Mutations at the interface of a nanobody and HMG-CoA reductase

A helical phenylalanine at the very start of the target chain stood out in a site otherwise formed mostly by loops. The target was hydroxymethylglutaryl-CoA reductase (NADPH) 1 from Gemmatimonadaceae, possibly a single domain of it, and the binder was a 118-residue nanobody. All structures and mutational effects were computed, and none was measured experimentally. Numbering ran sequentially along each chain, without an antibody scheme.

Target sequence: MFFQSMLKKLYTIGSLQATDDGFRFQLKNRLLPAKLLGVRRVAVDGRDVPLDGAELVTGDGRVLRPSDVSPATPLEFDLGETFDVRLRGAPLAPGPHAIAIEFSSEPFGALALDVEDTLAG

Starting nanobody: QVQLQESGGGLVQPGGSLRLSCAASGSISNIIIIGWYRQVPGKERELVATISSNGQIQFADSARGRFTISRGNAKNTVYLQMNNLKPEDTAVYYCWSLTRNSGLDDTWGQGTQVTVSS

Co-folded model of the target and the binder:
Amino acid sequence: MFFQSMLKKLYTIGSLQATDDGFRFQLKNRLLPAKLLGVRRVAVDGRDVPLDGAELVTGDGRVLRPSDVSPATPLEFDLGETFDVRLRGAPLAPGPHAIAIEFSSEPFGALALDVEDTLAG
Amino acid sequence: QVQLQESGGGLVQPGGSLRLSCAASGSISNIIIIGWYRQVPGKERELVATISSNGQIQFADSARGRFTISRGNAKNTVYLQMNNLKPEDTAVYYCWSLTRNSGLDDTWGQGTQVTVSS
């Protein structure tokens, strides 16, 4: 299905990086304009990552938390825009990781994508 | 269970206009978003314009200001009005829809050729 292949393209392959207290990756809208209404889940290798310490950093430098994004306060995600997604958690080993992201959007509703990305050693 | 039929393509001179139509049939009440993509040979299909079931309209940067998308009164036809056409607009234009039946599903039309002579 074309739409599912499009969703995977939101994830910037090669952007997975370790941070001092977790990891980060980039999403870039290469697909269709949308509004984000919420971040529902991020998982690495099948294990959920707590969202209470997560940050979304926009291309213009705004720092948002998942709790800042809701149907009442939607976040615009236009073509070409990027988010740097930062998550807290246990260190990831170098090598390939499965990353799953679930989010709510307008007009598409609940969406899920799964990709594989490699953490450089 | 949605079928899409495009029409309105053709040959036009630079600066000219064309109106593409997409007639949707079948389970059209399930359409969440409908619109237009285009494809130049050897390249991936790219967004042109979409309209959602609640009337929200989106354009690619290349189409903004020159193209207009609208739905007919019965919401079973989608139009793409293309003005001030340029040679780089030459492509096959596809109608595309995203529907919710038992899950999310998408459907393509057969495509209509638009050729803008240089």

In the starting model, binder Y37, W96, D106 and W108 surrounded target F2, while binder W96, L98 and L104 met target F3. Binder I33 and L98 lay against target F108, binder L47 and W96 against target L32, and binder Q58 against target P33. Binder E44 formed a salt bridge with target K9. Each trial mutated the best design so far and was compared with it.

In trial 1, L98P with R100K was predicted to weaken binding greatly. In CDR3, L98 had rested against target F3 and F108, and R100 had grazed F108; the variant could not be placed reliably. Proline may have distorted the loop, although the two mutations were not separated.

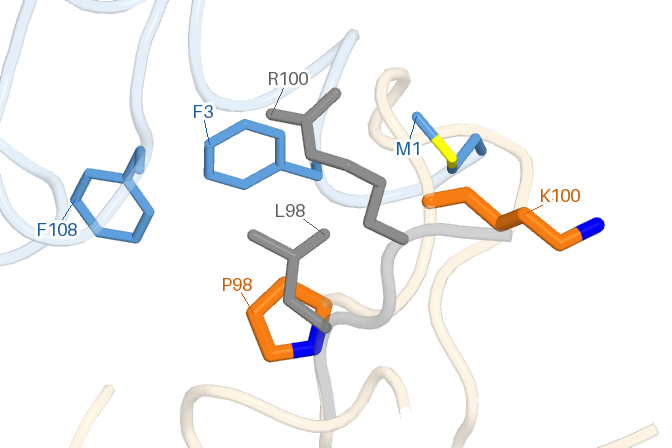
L98P and R100K laid onto the earlier pose near target F3 and F108, with old side chains gray, new ones orange and target residues blue. Each close-up shows one of several predicted models, with close polar atoms joined by dashes; the description keeps to bonds found in a majority of the models.

Trial 2, S52N with N54D, left predicted affinity essentially unchanged, and neither was kept. These CDR2 residues had only brushed target P107 and E106, respectively, and their replacements made no lasting contact, so there was apparently little to lose.

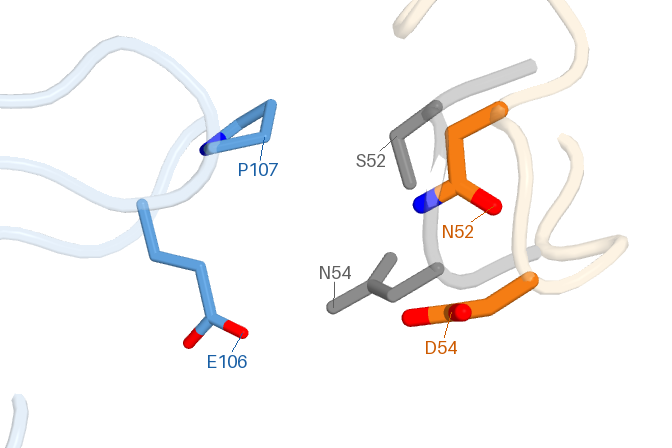
S52N and N54D beside target E106 and P107.

The calculation was likewise indifferent to Q56K with R100L in trial 3, and the starting design stayed. CDR2 position 56 had no persistent contact as either residue. L100 skimmed target P107 and F108, probably too lightly for its hydrophobicity to matter.

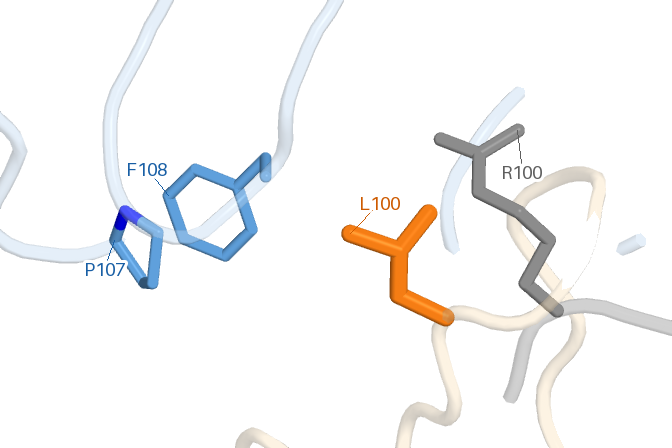
R100L beside target P107 and F108.

With L104D in trial 4, predicted affinity fell sharply. This CDR3 leucine had lain against target F3, and the variant had no dependable binding mode. A short, charged side chain was presumably a poor substitute for nonpolar contact with the ring.

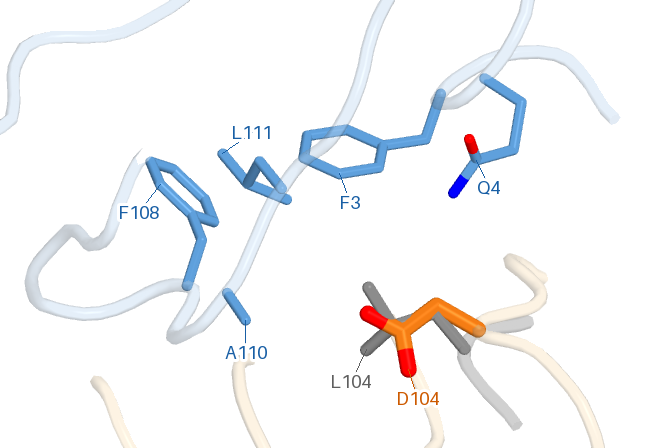
L104D near target F3, F108 and L111.

Trial 5 combined W96F and D106F and was strongly disfavored by the calculation. In CDR3, W96 had spanned target F2, F3 and L32, while D106 had contacted target M1 and F2 and hydrogen-bonded to the F2 backbone. No reliable complex emerged. Phenylalanine offered less surface than tryptophan and lacked aspartate's hydrogen-bonding oxygens, so either loss could have contributed.

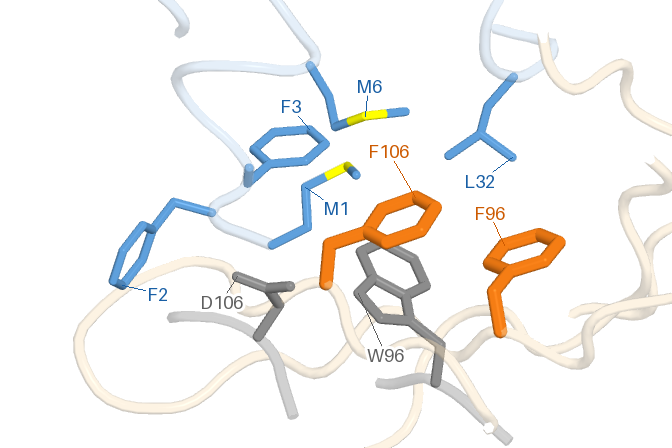
W96F and D106F near target M1, F2, F3 and L32.

L98I with D106G, in trial 6, was computed to be highly unfavorable, with no well-defined pose. Isoleucine changed the branching of the side chain facing target F3 and F108, and glycine removed the one beside target M1 and F2. Their individual costs were unresolved.

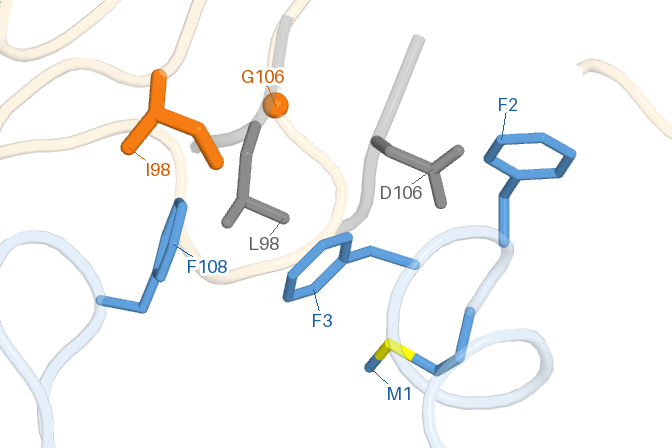
L98I and D106G near target M1, F2, F3 and F108.

In trial 7, L98F alone was predicted to diminish binding severely. Leucine's contacts with target F3 and F108 gave way to an uncertain placement of the binder. Because phenylalanine is also hydrophobic, the position appeared to depend on size and shape as well.

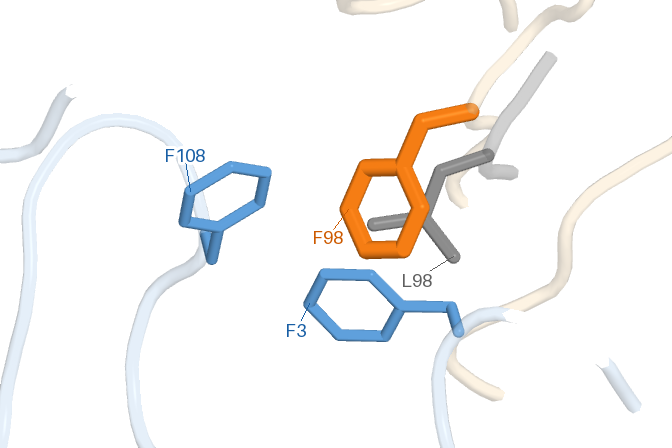
L98F beside target F3 and F108.

Predicted affinity fell steeply in trial 8, with I32Y and D106S, and the complex was poorly defined. Binder I32, in CDR1, had only grazed target P107. Tyrosine may have been too bulky there, or serine too short to replace the hydrogen bond from D106 to the target F2 backbone.

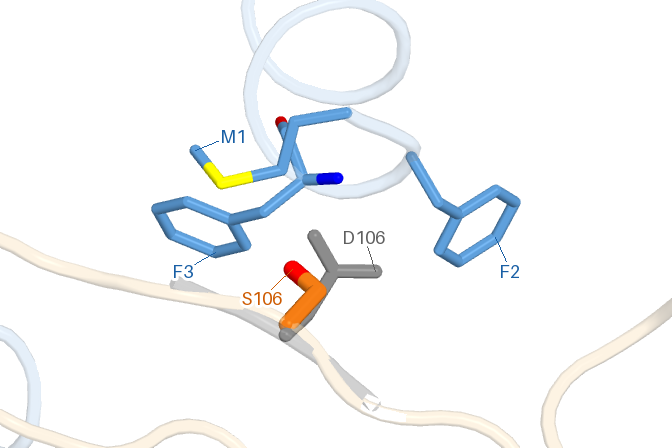
D106S laid onto the earlier pose near target M1, F2 and F3.

Trial 9, L104E, was heavily disfavored by the calculation. Leucine's contact with target F3 was again given up, and no credible pose resulted. Glutamate's extra length did not help, consistent with a need for a nonpolar side chain.

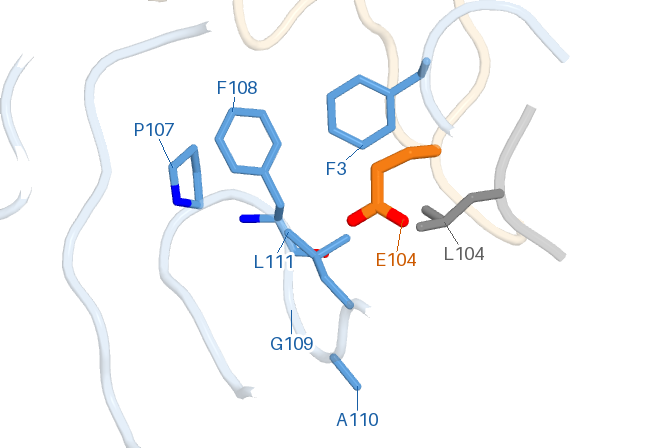
L104E near target F3, F108 and L111.

I33T with L98F was predicted to weaken binding drastically in trial 10. Binder I33, in CDR1, had shared target F108 with L98, and the variant found no settled position. L98F had already been very costly alone, so little could be inferred about threonine.

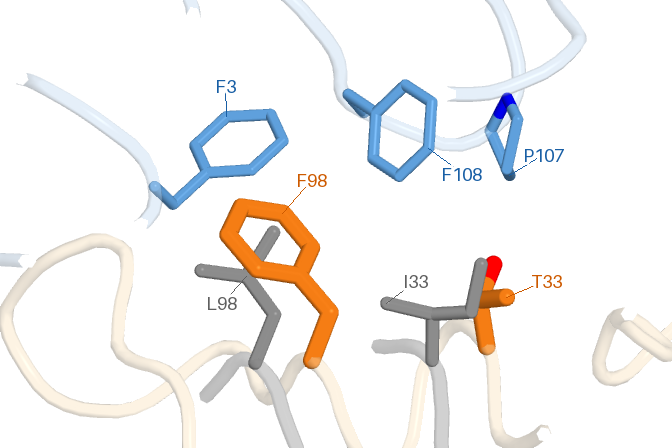
I33T and L98F near target F3, P107 and F108.

In trial 11, L98A with D106N was computed to be very unfavorable and yielded no trustworthy pose. Alanine removed most of the side chain that met target F3 and F108, while asparagine removed the charge beside the start of the target helix. Either might have been responsible.

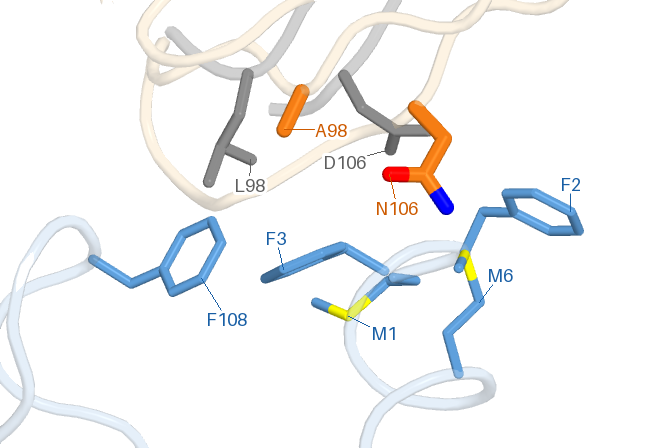
L98A and D106N near target M1, F2, F3 and F108.

L104A lowered predicted affinity in trial 12, though less severely than the acidic replacements had. The pose was again uncertain. Losing leucine's contact with target F3 thus seemed costly in itself, with a negative charge adding to the penalty.

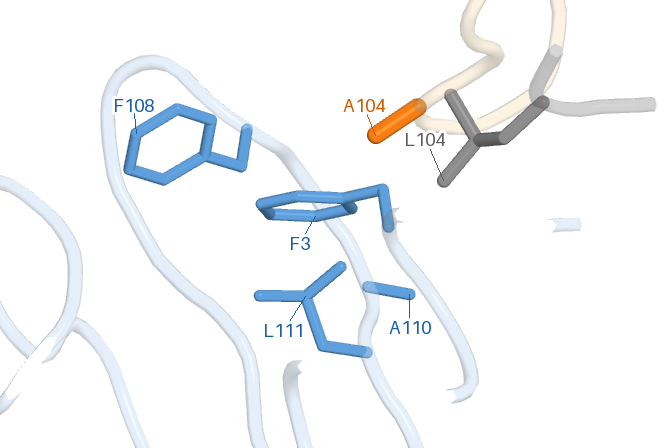
L104A near target F3, F108 and L111.

Trial 13, S52Y with I57L in CDR2, was predicted to strengthen binding. Where serine had just reached target P107, tyrosine lay against target L32, P33 and P107 and hydrogen-bonded to the P33 backbone. Position 57 made no lasting contact before or after. Tyrosine, whose ring suits proline surfaces, was the likelier contributor, although it was not tested alone. Both mutations entered the best design so far.

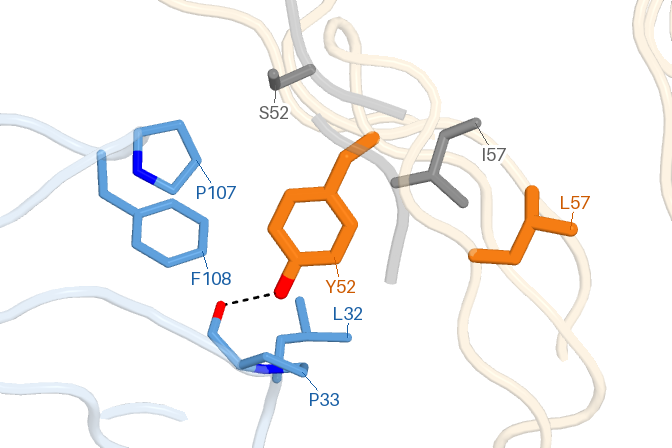
S52Y and I57L near target L32, P33 and P107.

In trial 14, T50I with L104K was predicted to diminish binding greatly, and the binder could not be reliably positioned. T50, in CDR2, had brushed target L32, while L104 now contacted both target F3 and F108. Losing that leucine fitted the earlier results, but an effect of T50I could not be excluded.

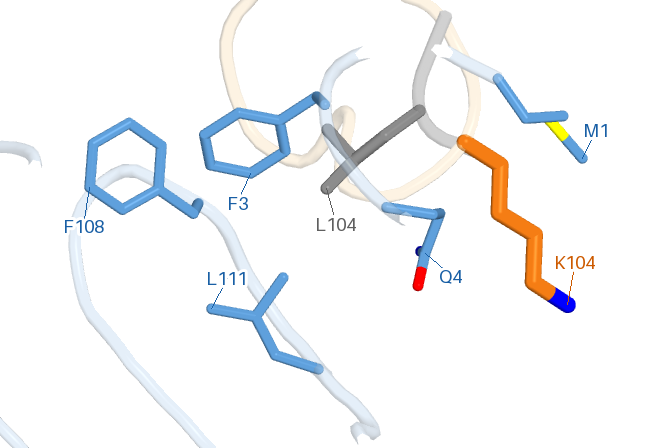
L104K near target F3, F108 and L111.

Y52R with W96F, in trial 15, produced a large fall in predicted affinity and an ill-defined complex. The pair replaced the tyrosine on target L32, P33 and P107 and shrank the ring on target F2, F3 and L32. Both probably sacrificed nonpolar contact, in unknown proportions.

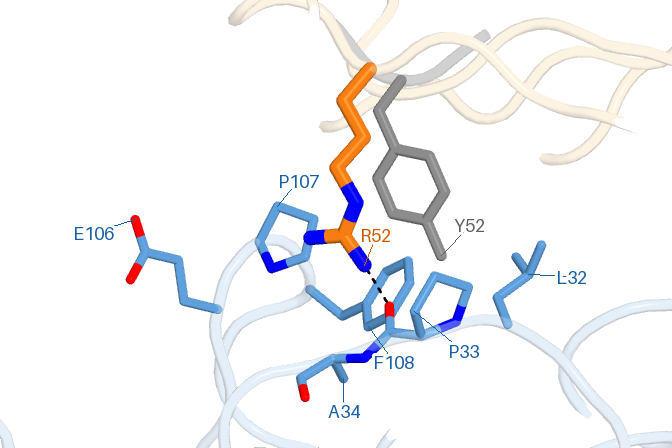
Y52R near target L32, P33 and P107.

The calculation strongly disfavored Q56D with D106K in trial 16, giving no dependable pose. Q56 had only skimmed target P33, whereas D106 had hydrogen-bonded to the backbone of target F2 and F3. Exposed amides at a helix start generally suit an acceptor such as aspartate, which lysine could not mimic, although Q56D may also have contributed.

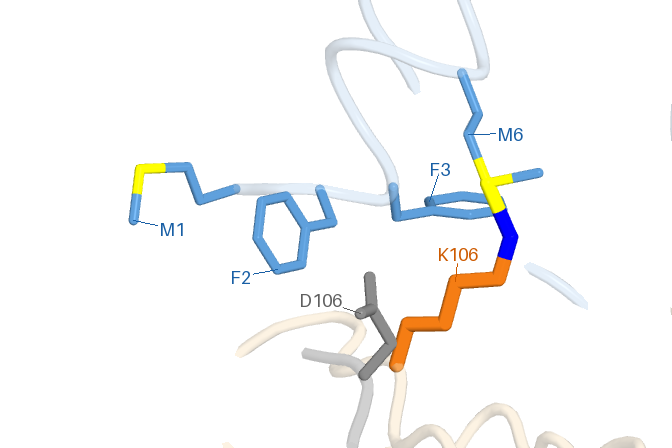
D106K near target M1, F2 and F3.

Q58I was predicted to boost binding in trial 17. This CDR2 position lay against target P33 both before and after, and framework L47 regained the contact with target L32 seen in the starting model. Isoleucine plausibly matched this nonpolar loop better than glutamine's amide did. The variant became the best design so far.

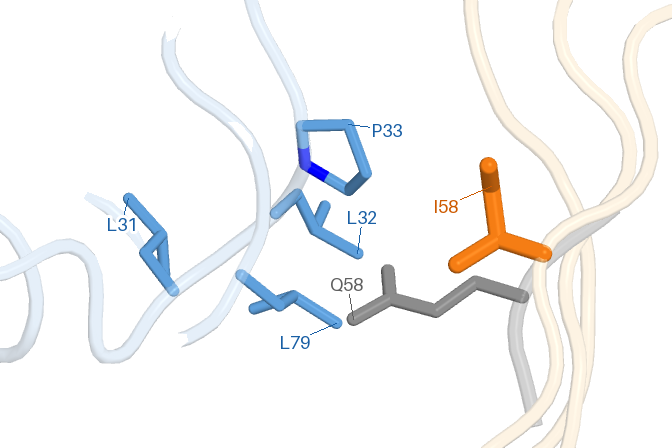
Q58I near target L31, L32, P33 and L79.

With I33V and Q56K in trial 18, predicted affinity rose, and both were retained. Binder V33 only brushed target L32 and F108, whereas isoleucine had rested firmly on F108. K56 kept a light contact with target P33 and added one with target D78. Charge attraction was possible, but these faint contacts did not explain the gain or show which mutation supplied it.

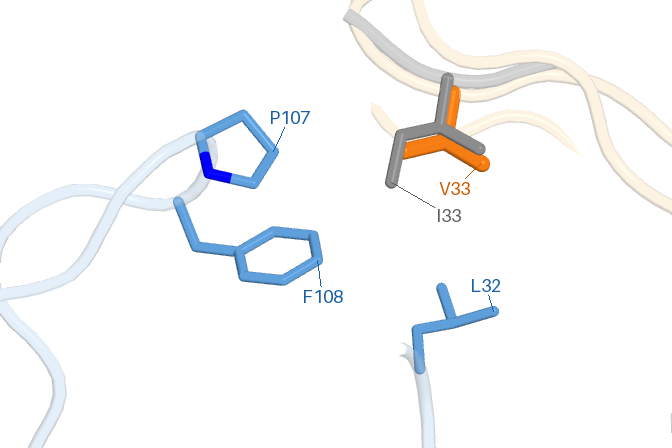
I33V near target L32, P107 and F108.

The best design overall carried I33V, S52Y, Q56K, I57L and Q58I and was predicted to bind far more strongly than the starting nanobody, with a confidently modelled interface.

Final nanobody: QVQLQESGGGLVQPGGSLRLSCAASGSISNIIVIGWYRQVPGKERELVATIYSNGKLIFADSARGRFTISRGNAKNTVYLQMNNLKPEDTAVYYCWSLTRNSGLDDTWGQGTQVTVSS

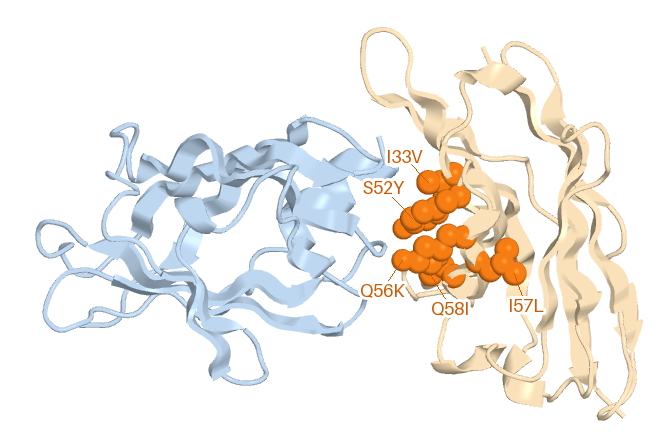
The final complex, with the target pale blue, the binder pale orange and side chains that differ from the start as orange spheres.

Overall, the predictions favored close nonpolar coverage of the target's phenylalanines. Binder Y37, W96 and W108 supplied aromatic contact with target F2, binder W96, L98 and L104 covered target F3, and binder I32 and L98 met target F108. On the target loop bearing L32 and P33, the favored design combined L47 and W96 with a tyrosine at binder position 52 and a branched hydrophobic residue at 58. Polar contacts completed the model: binder Y52 hydrogen-bonded to the backbone of target P33, binder D106 to that of target F2 and F3, and binder R100 to that of target P107 and F108, while binder E44 paired with target K9.

The predictions argued for leucine at binder positions 98 and 104, and against an aromatic ring at 98 or a small or charged residue at 104. They also supported keeping W96 and D106, with the caveat that these were replaced only alongside other mutations. The computed gains came from CDR1 and CDR2 mutations that left the starting CDR3 sequence intact.